Biochemist: The target is a bacterial thioesterase, an enzyme that hydrolyses thioester bonds. Its sequence is MKAFYHHEFVVPLEAIDRNGHVNNVAYVQWMQDVAVAHATSVGCTAETQALGATWVARSHQITYLRPAFGGDRLRLTTWITTLRKARSTRQYKFLRLSDDTVLATGATDWVFVDAVSHRPRTIPASVSGCFELVPAAENL

The starting design, a minibinder of 83 residues, is VLEAEVDDSEVTVPDDEAYTLNFRYNYDDDDDDDDTRTVTLEATLTDATGQTKTATATVRTSPENLFRIMLRFMRLVLRLFFR

Co-folded model of the target and the binder:
Amino acid sequence: MKAFYHHEFVVPLEAIDRNGHVNNVAYVQWMQDVAVAHATSVGCTAETQALGATWVARSHQITYLRPAFGGDRLRLTTWITTLRKARSTRQYKFLRLSDDTVLATGATDWVFVDAVSHRPRTIPASVSGCFELVPAAENL
Amino acid sequence: VLEAEVDDSEVTVPDDEAYTLNFRYNYDDDDDDDDTRTVTLEATLTDATGQTKTATATVRTSPENLFRIMLRFMRLVLRLFFR
């Protein structure tokens, strides 16, 4: 599935808060990192920069379903569901590999903007063509 | 210093129940040519039954600091929502 980008990692101890669970802020940092990695891997990052544009997030949404613990091995999967006009919606899924439990899901709404003015710009075909979209009806 | 206003709702999330956090930011495109913008940050907690609790903050910052500021806002909101 080339539309999906996967990143596997072990939950590090520094991500654990006082209650013994993964700090909820850590999830958003991991979402940001994997989104950048996916965009870079498909050439979107370089093309965006060449156009004098950048991406800014307008919202982050995280649904926490089950707690994660230090030492858990996770697969973070990300994909894009929409990419039109100046906007894109990215989805995320955090899976614990030991028992196939979905720990969390997330979404980020992105806006394609001029790098200097931060005004929205229409996403050109050279950028949108970097991605293969996953419609919402085919979510994991 | 980042300060948040929290609504009066009595929503709490029991241990091991699912919940959703939504973080949004609005910035005023009509600010002057200055590199800083007025940004409104909003966090919404939604519990498993659909009840919500909301926190907001307003800050002036430059666009390159937005993600860092959002993370600070998240840390503050989590302390306020989950004491």
């Amino acid at each position: 599935m080339k539309a999906f980008y996967h990143h596997e990692f072990v939950v590090p101890l520094e991500a654990i808060d006082r209650n013994g669970h993964v700090n909820n802020v850590a999830y958003v940092q991991w979402m940001q990192d994997v989104a950048v990695a996916h965009a870079t891997s498909v050439g979107c990052t370089a093309e965006t920069q060449a156009l004098g544009a950048t991406w800014v997030a307008r919202s982050h949404q995280i649904t926490y379903l089950r707690p994660a613990f230090g030492g858990d091995r996770l697969r973070l999967t990300t994909w894009i569901t929409t990419l039109r006009k100046a906007r894109s919606t990215r989805q995320y899924k955090f899976l614990r590999l030991s028992d196939d439990t979905v720990l969390a899901t997330g979404a980020t709404d992105w806006v394609f903007v001029d790098a200097v003015s931060h005004r929205p710009r229409t996403i050109p075909a050279s950028v949108s063509g970097c991605f293969e979209l996953v419609p919402a009806a085919e979510n994991l | 210093v980042l300060e948040a206003e929290v609504d009066d709702s009595e929503v709490t999330v029991p241990d091991d129940e699912a919940y959703t956090l939504n973080f949004r930011y609005n910035y005023d495109d009509d600010d002057d040519d200055d590199d800083t913008r007025t940004v409104t940050l909003e966090a919404t907690l939604t519990d498993a039954t659909g009840q919500t609790k909301t926190a907001t903050a307003t800050v002036r910052t430059s666009p390159e600091n937005l993600f860092r500021i959002m993370l600070r806002f998240m840390r503050l909101v989590l302390r306020l929502f989950f004491r």

Where does it sit?

Structural biologist: Its first strand pairs with the target's edge strand, from R58 to Y64. Its helix lies against the target's helix, around N24, V25, V28, Q29 and Q32, and reaches the loop holding H118. All structures and binding effects here are computed, not measured.

Biochemist: Each step swaps binder residues in the template, the best design so far. Is predicted binding tighter or looser after Y19M?

Structural biologist: Looser. On the binder's first strand, methionine keeps the backbone pairing and packing with target Y64, but cannot make tyrosine's hydrogen bond to target N24. Binder A18, F23 and L78 also lose packing, so the cost may extend beyond that bond.

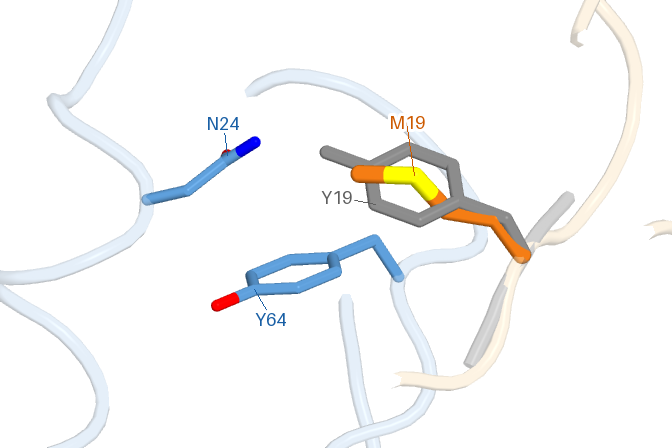
Y19M beside target N24 and Y64, with the old side chain gray, the new one orange and target residues blue. The close-ups each come from a single predicted structure, whose polar contacts are dashed; the text goes by what most predictions agree on, which may be fewer bonds.

Biochemist: Do N22D, P63E and F67L together undermine what the template does well?

Structural biologist: Yes, they are predicted to undermine it. On the strand, D22 loses asparagine's hydrogen bond to target Q61. On the helix, E63 lets go of target H118, and the smaller L67 keeps target Q32 but no longer reaches V28 or Q29. Any of these could be responsible.

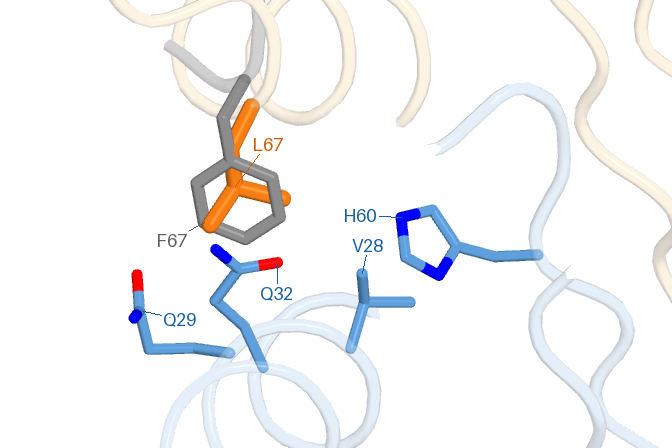
F67L with target V28, Q29, Q32 and H60.

Biochemist: Does P63A alone show enhanced affinity over the template?

Structural biologist: No, predicted affinity is comparable. Alanine rests against target H118 as proline did, so the ring seems dispensable. The starting design remains the template.

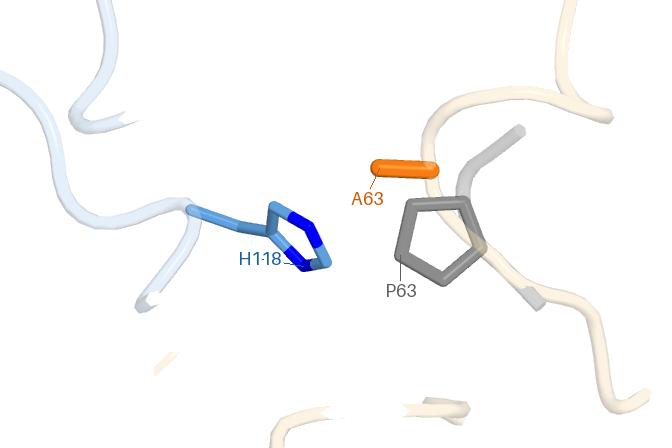
P63A next to target H118.

Biochemist: If we make F67Q, do we lose affinity?

Structural biologist: No, affinity is expected to hold. Glutamine leaves target V28, Q29 and Q32 for V56 and A57, hydrogen-bonding to the A57 backbone. Binder N26 also gains a hydrogen bond to target R58. These polar contacts may offset the lost aromatic packing.

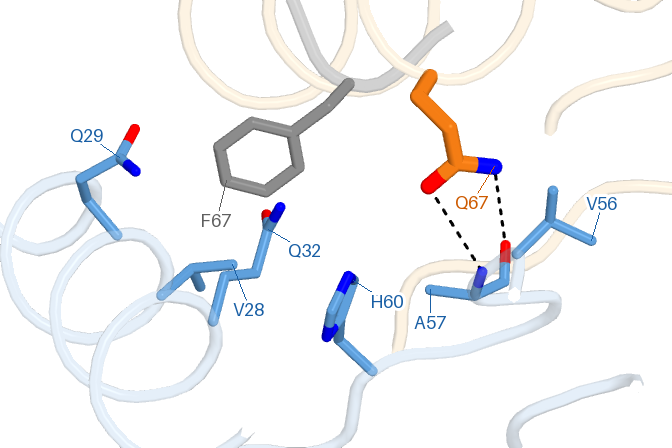
F67Q among target V28, Q29, Q32, V56, A57 and H60.

Biochemist: Is the R24A variant a stronger binder?

Structural biologist: No, it is predicted to bind about as well. Alanine at this strand position still touches target S59, suggesting that arginine's length and charge add little. Binder N22 loses its hydrogen bond to target Q61 without evident cost.

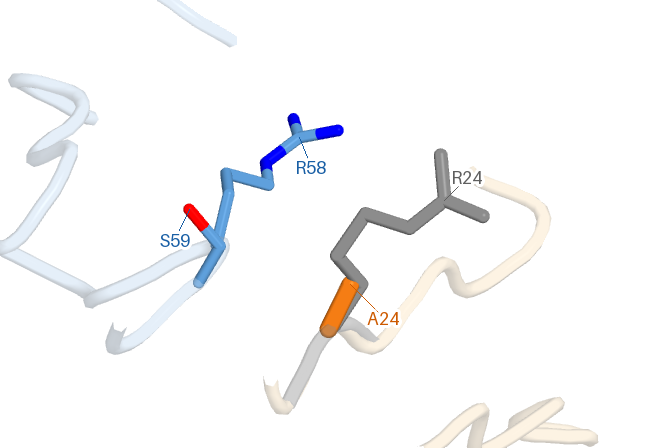
R24A near target R58 and S59.

Biochemist: Does Y25L reduce the binder's affinity?

Structural biologist: No, computed affinity stays about level. Leucine gives up tyrosine's packing and hydrogen bond at target A57, but keeps the backbone pairing and packing with target R58. A hydrophobic side chain seems adequate at this end of the strand.

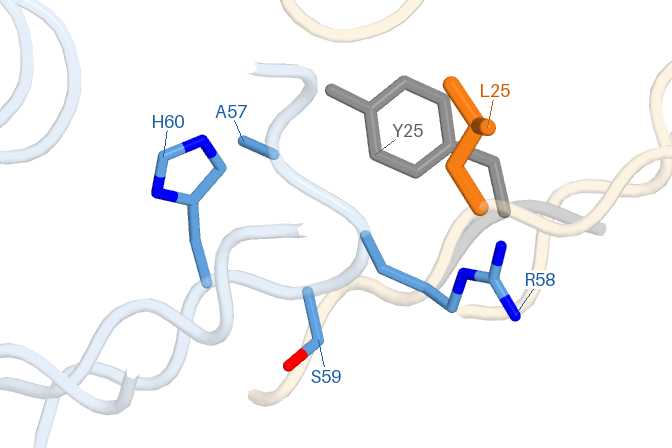
Y25L along target A57, R58, S59 and H60.

Biochemist: Tighter or looser after L71H, M74V and L78T, all in the helix?

Structural biologist: Neither, really, by prediction. H71 trades packing against target V28 for a hydrogen bond to Q29. V74 covers target V25 and V28 as methionine did, and T78 stays against target N24 while adding a hydrogen bond. This face apparently tolerates some polarity, though gains and losses may cancel.

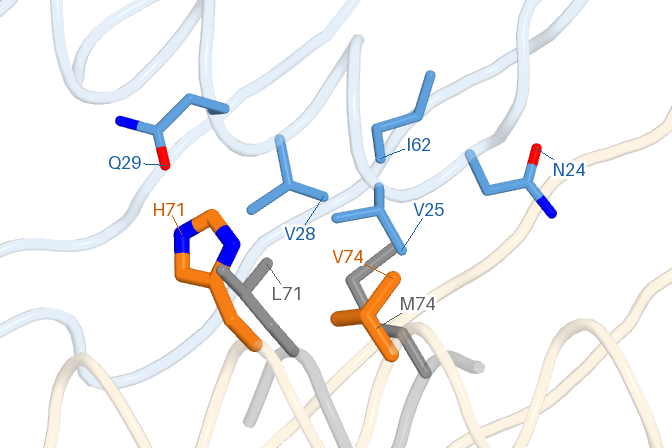
M74V and L71H with target N24, V25, V28, Q29 and I62.

Biochemist: Do F23Y, R24S and S62P undermine the template?

Structural biologist: No, the modelled variant keeps pace. Binder Y23 preserves the backbone pairing with target H60 and packing against I62. S24 only grazes target S59, and the binder's loop position 62 makes no lasting contact either way. Binder N22 loses its bond to target Q61, and F67 slips off target V28. We still keep the starting design.

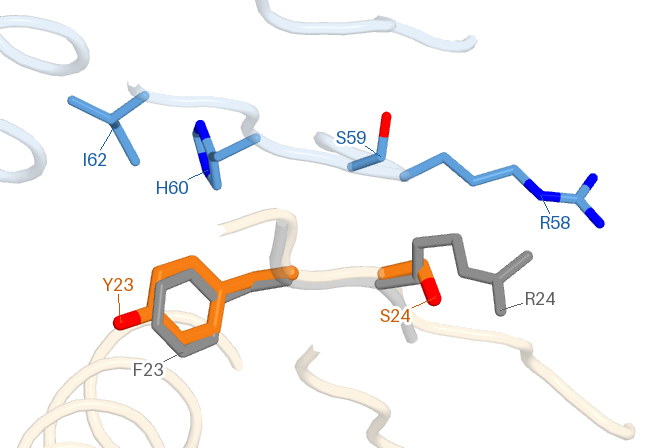
F23Y and R24S opposite target R58, S59, H60 and I62.

Biochemist: Does the variant with P63L, L78S and R83L show enhanced affinity?

Structural biologist: Yes, predicted affinity is enhanced. Binder L63 keeps the packing with target H118, which now also hydrogen-bonds to binder R37. S78 replaces leucine's nonpolar contact with a hydrogen bond to target N24, a natural match for an amide. The terminal L83 just brushes that asparagine, where arginine had no lasting contact. No swap can take sole credit, and all three enter the template.

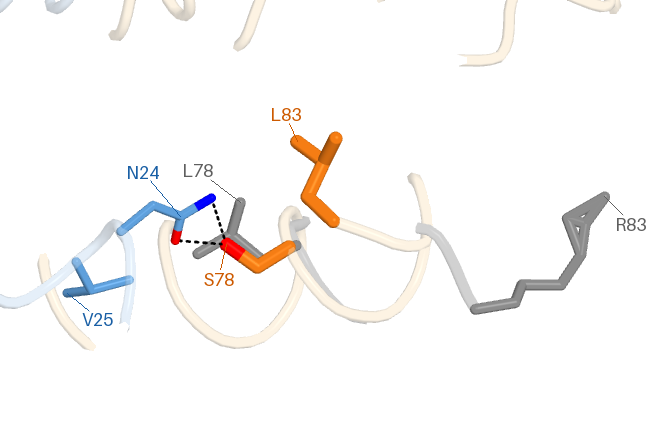
L78S and R83L near target N24 and V25.

Biochemist: If we make R24H on that template, do we lose affinity?

Structural biologist: No, predicted affinity is kept. Histidine exchanges arginine's contact with target S59 for a hydrogen bond to the target's R58 backbone, while binder N22 loses its bond to Q61. The position again looks permissive, and the template stays.

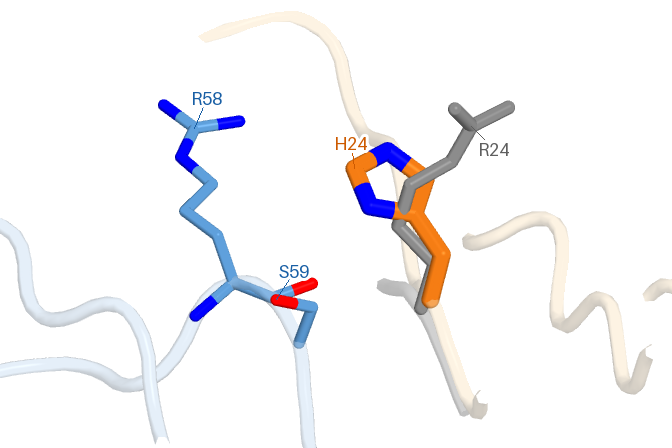
R24H beside target R58 and S59.

Biochemist: Is the variant with F23Y alone a stronger binder?

Structural biologist: Yes, it is predicted to be stronger, and it becomes the template. Tyrosine pairs with the target's H60 backbone and lies against I62, just as phenylalanine did, so its own contacts don't explain the gain. Nearby, binder Y25 gains a hydrogen bond to target H60, which might help, although binder R37 loses its bond to H118. The same swap brought no gain earlier, with companions and on another template, so context may matter.

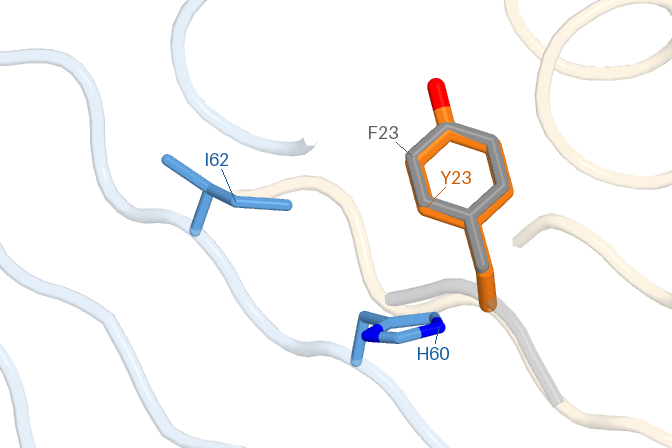
F23Y with target H60 and I62.

Biochemist: Does M70F reduce affinity?

Structural biologist: Yes, it reduces predicted affinity. This helix methionine only skims target H60. Phenylalanine settles against that histidine, but binder F67 loses its own contact there. The rigid ring may crowd a well-filled spot, so a new contact need not be a net gain.

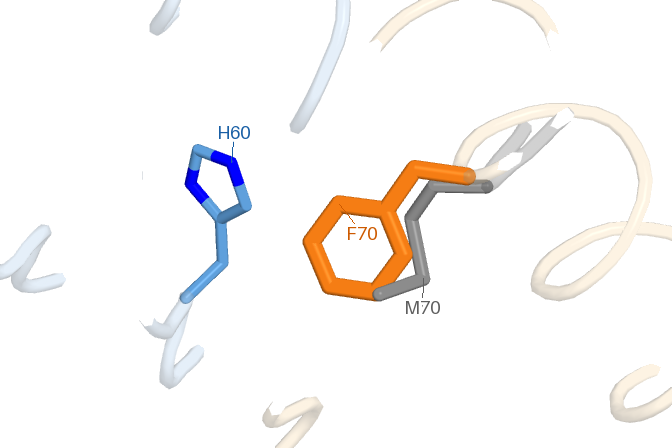
M70F next to target H60.

Biochemist: Tighter or looser after L21I?

Structural biologist: Neither, really, in the prediction. Isoleucine keeps the backbone pairing with target I62 but loses leucine's packing against target Y64. The pairing may be what counts most here.

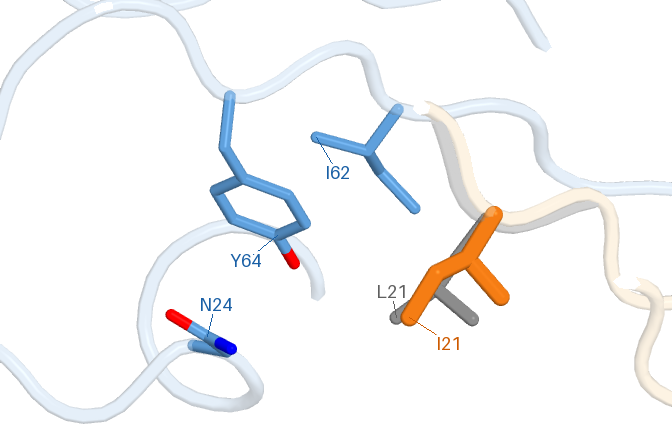
L21I near target N24, I62 and Y64.

Biochemist: Does Y25E undermine what the template does well?

Structural biologist: Yes, it undermines predicted binding. Glutamate still pairs with and touches target R58, but loses tyrosine's packing against A57 and H60 and its hydrogen bond to H60. Binder F67 leaves that histidine too. Leucine was tolerated on the earlier template with similarly few contacts, so the trouble may be a charge in a spot that prefers hydrophobic cover.

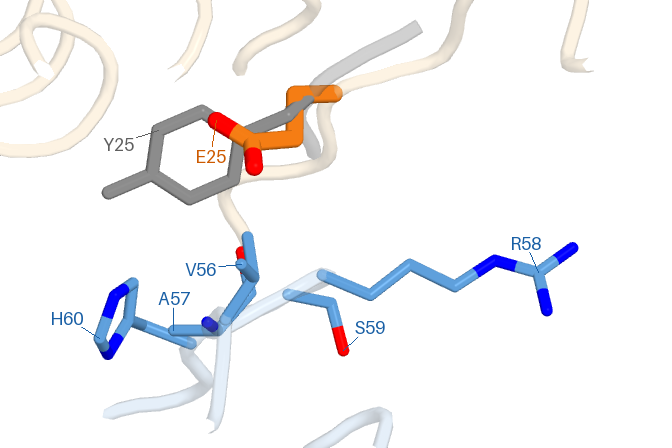
Y25E along target V56, A57, R58, S59 and H60.

Biochemist: Does R75Y show enhanced affinity over the template?

Structural biologist: No, computed affinity is comparable. On the binder's helix, tyrosine keeps arginine's contact with target V25 and extends to target N23. Either side chain offers the valine some nonpolar surface, so the charge seems unnecessary.

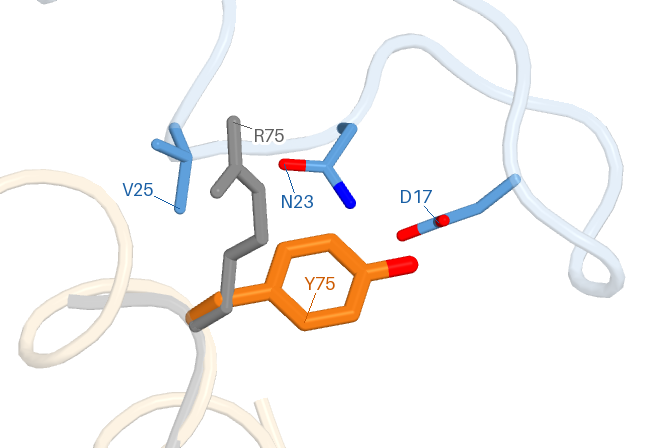
R75Y with target D17, N23 and V25.

Biochemist: If we make L71A, do we lose affinity?

Structural biologist: Yes, predicted affinity falls. In this template, leucine only lightly touches target V25 and Q29, and alanine loses even that. Binder F67 also comes off target V28, and binder Y25 off H60. Since histidine was tolerated here alongside other swaps, I infer that bulk at 71 helps position its neighbours.

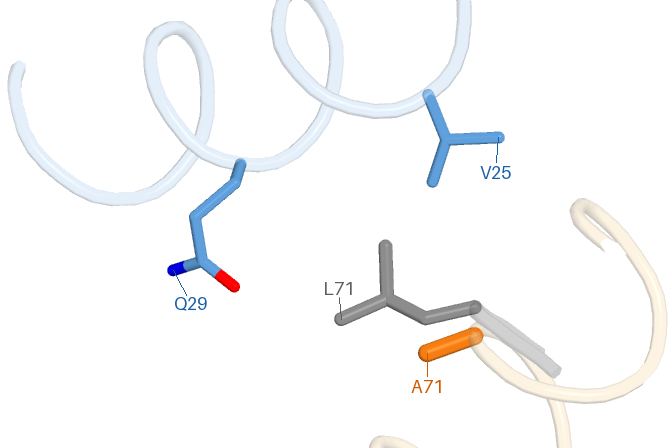
L71A facing target V25 and Q29.

Biochemist: Is the variant with D15P, N26D and D29Y a stronger binder?

Structural biologist: No, it is expected to bind about as well. Binder positions 15 and 26 make no lasting target contact before or after. In a binder loop, Y29 newly lies against target H118, R119 and P120, and binder D30 forms a salt bridge with R119, while F67 loses target H60. The wider footprint brings no clear benefit, so the template stays.

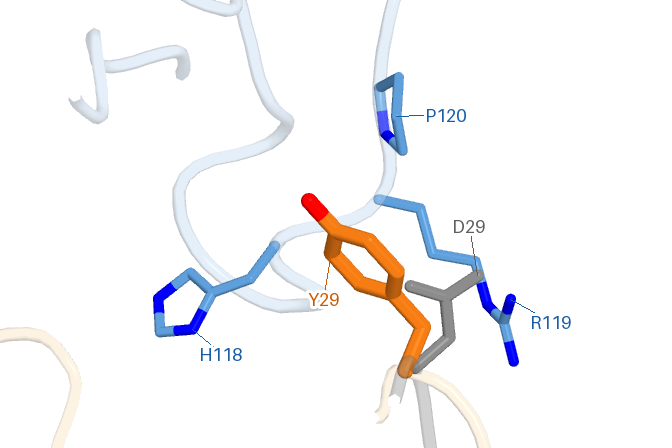
D29Y beside target H118, R119 and P120.

Biochemist: Which design comes out best overall?

Structural biologist: The one carrying F23Y, P63L, L78S and R83L. It is predicted to bind far better than the start, with a confidently modelled interface. Its sequence is VLEAEVDDSEVTVPDDEAYTLNYRYNYDDDDDDDDTRTVTLEATLTDATGQTKTATATVRTSLENLFRIMLRFMRLVSRLFFL

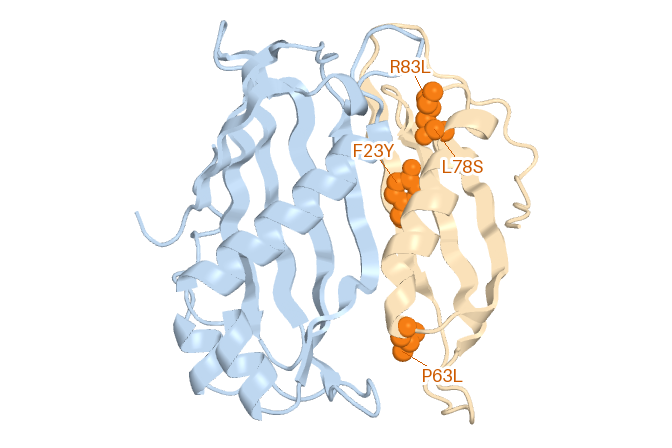
The final complex, with the target pale blue, the binder pale orange and side chains that differ from the start as orange spheres.

Biochemist: So what does this target want from a binder?

Structural biologist: The predictions favor a strand whose positions 19, 21, 23 and 25 pair with target Y64, I62, H60 and R58. They favor tyrosine at 19, reaching target N24, and at 23, against target I62. Position 21 accepts leucine or isoleucine, 25 suits tyrosine or a hydrophobic substitute, and 24 is permissive.

On the binder's helix, the favored arrangement has F67 and M74 covering the target's V28 region and H60, though glutamine can serve at 67. It keeps bulk at 71 and a large side chain at 75 against target V25. Leucine at 63 by target H118, serine at 78 bonding to target N24, and leucine at 83 are favored as a set.

The predictions argue against methionine at 19, glutamate at 25, phenylalanine at 70, alanine at 71, and the combination of N22D, P63E and F67L. Extra contacts at the rim seem to matter less than preserving the fit around target N24, V28 and H60.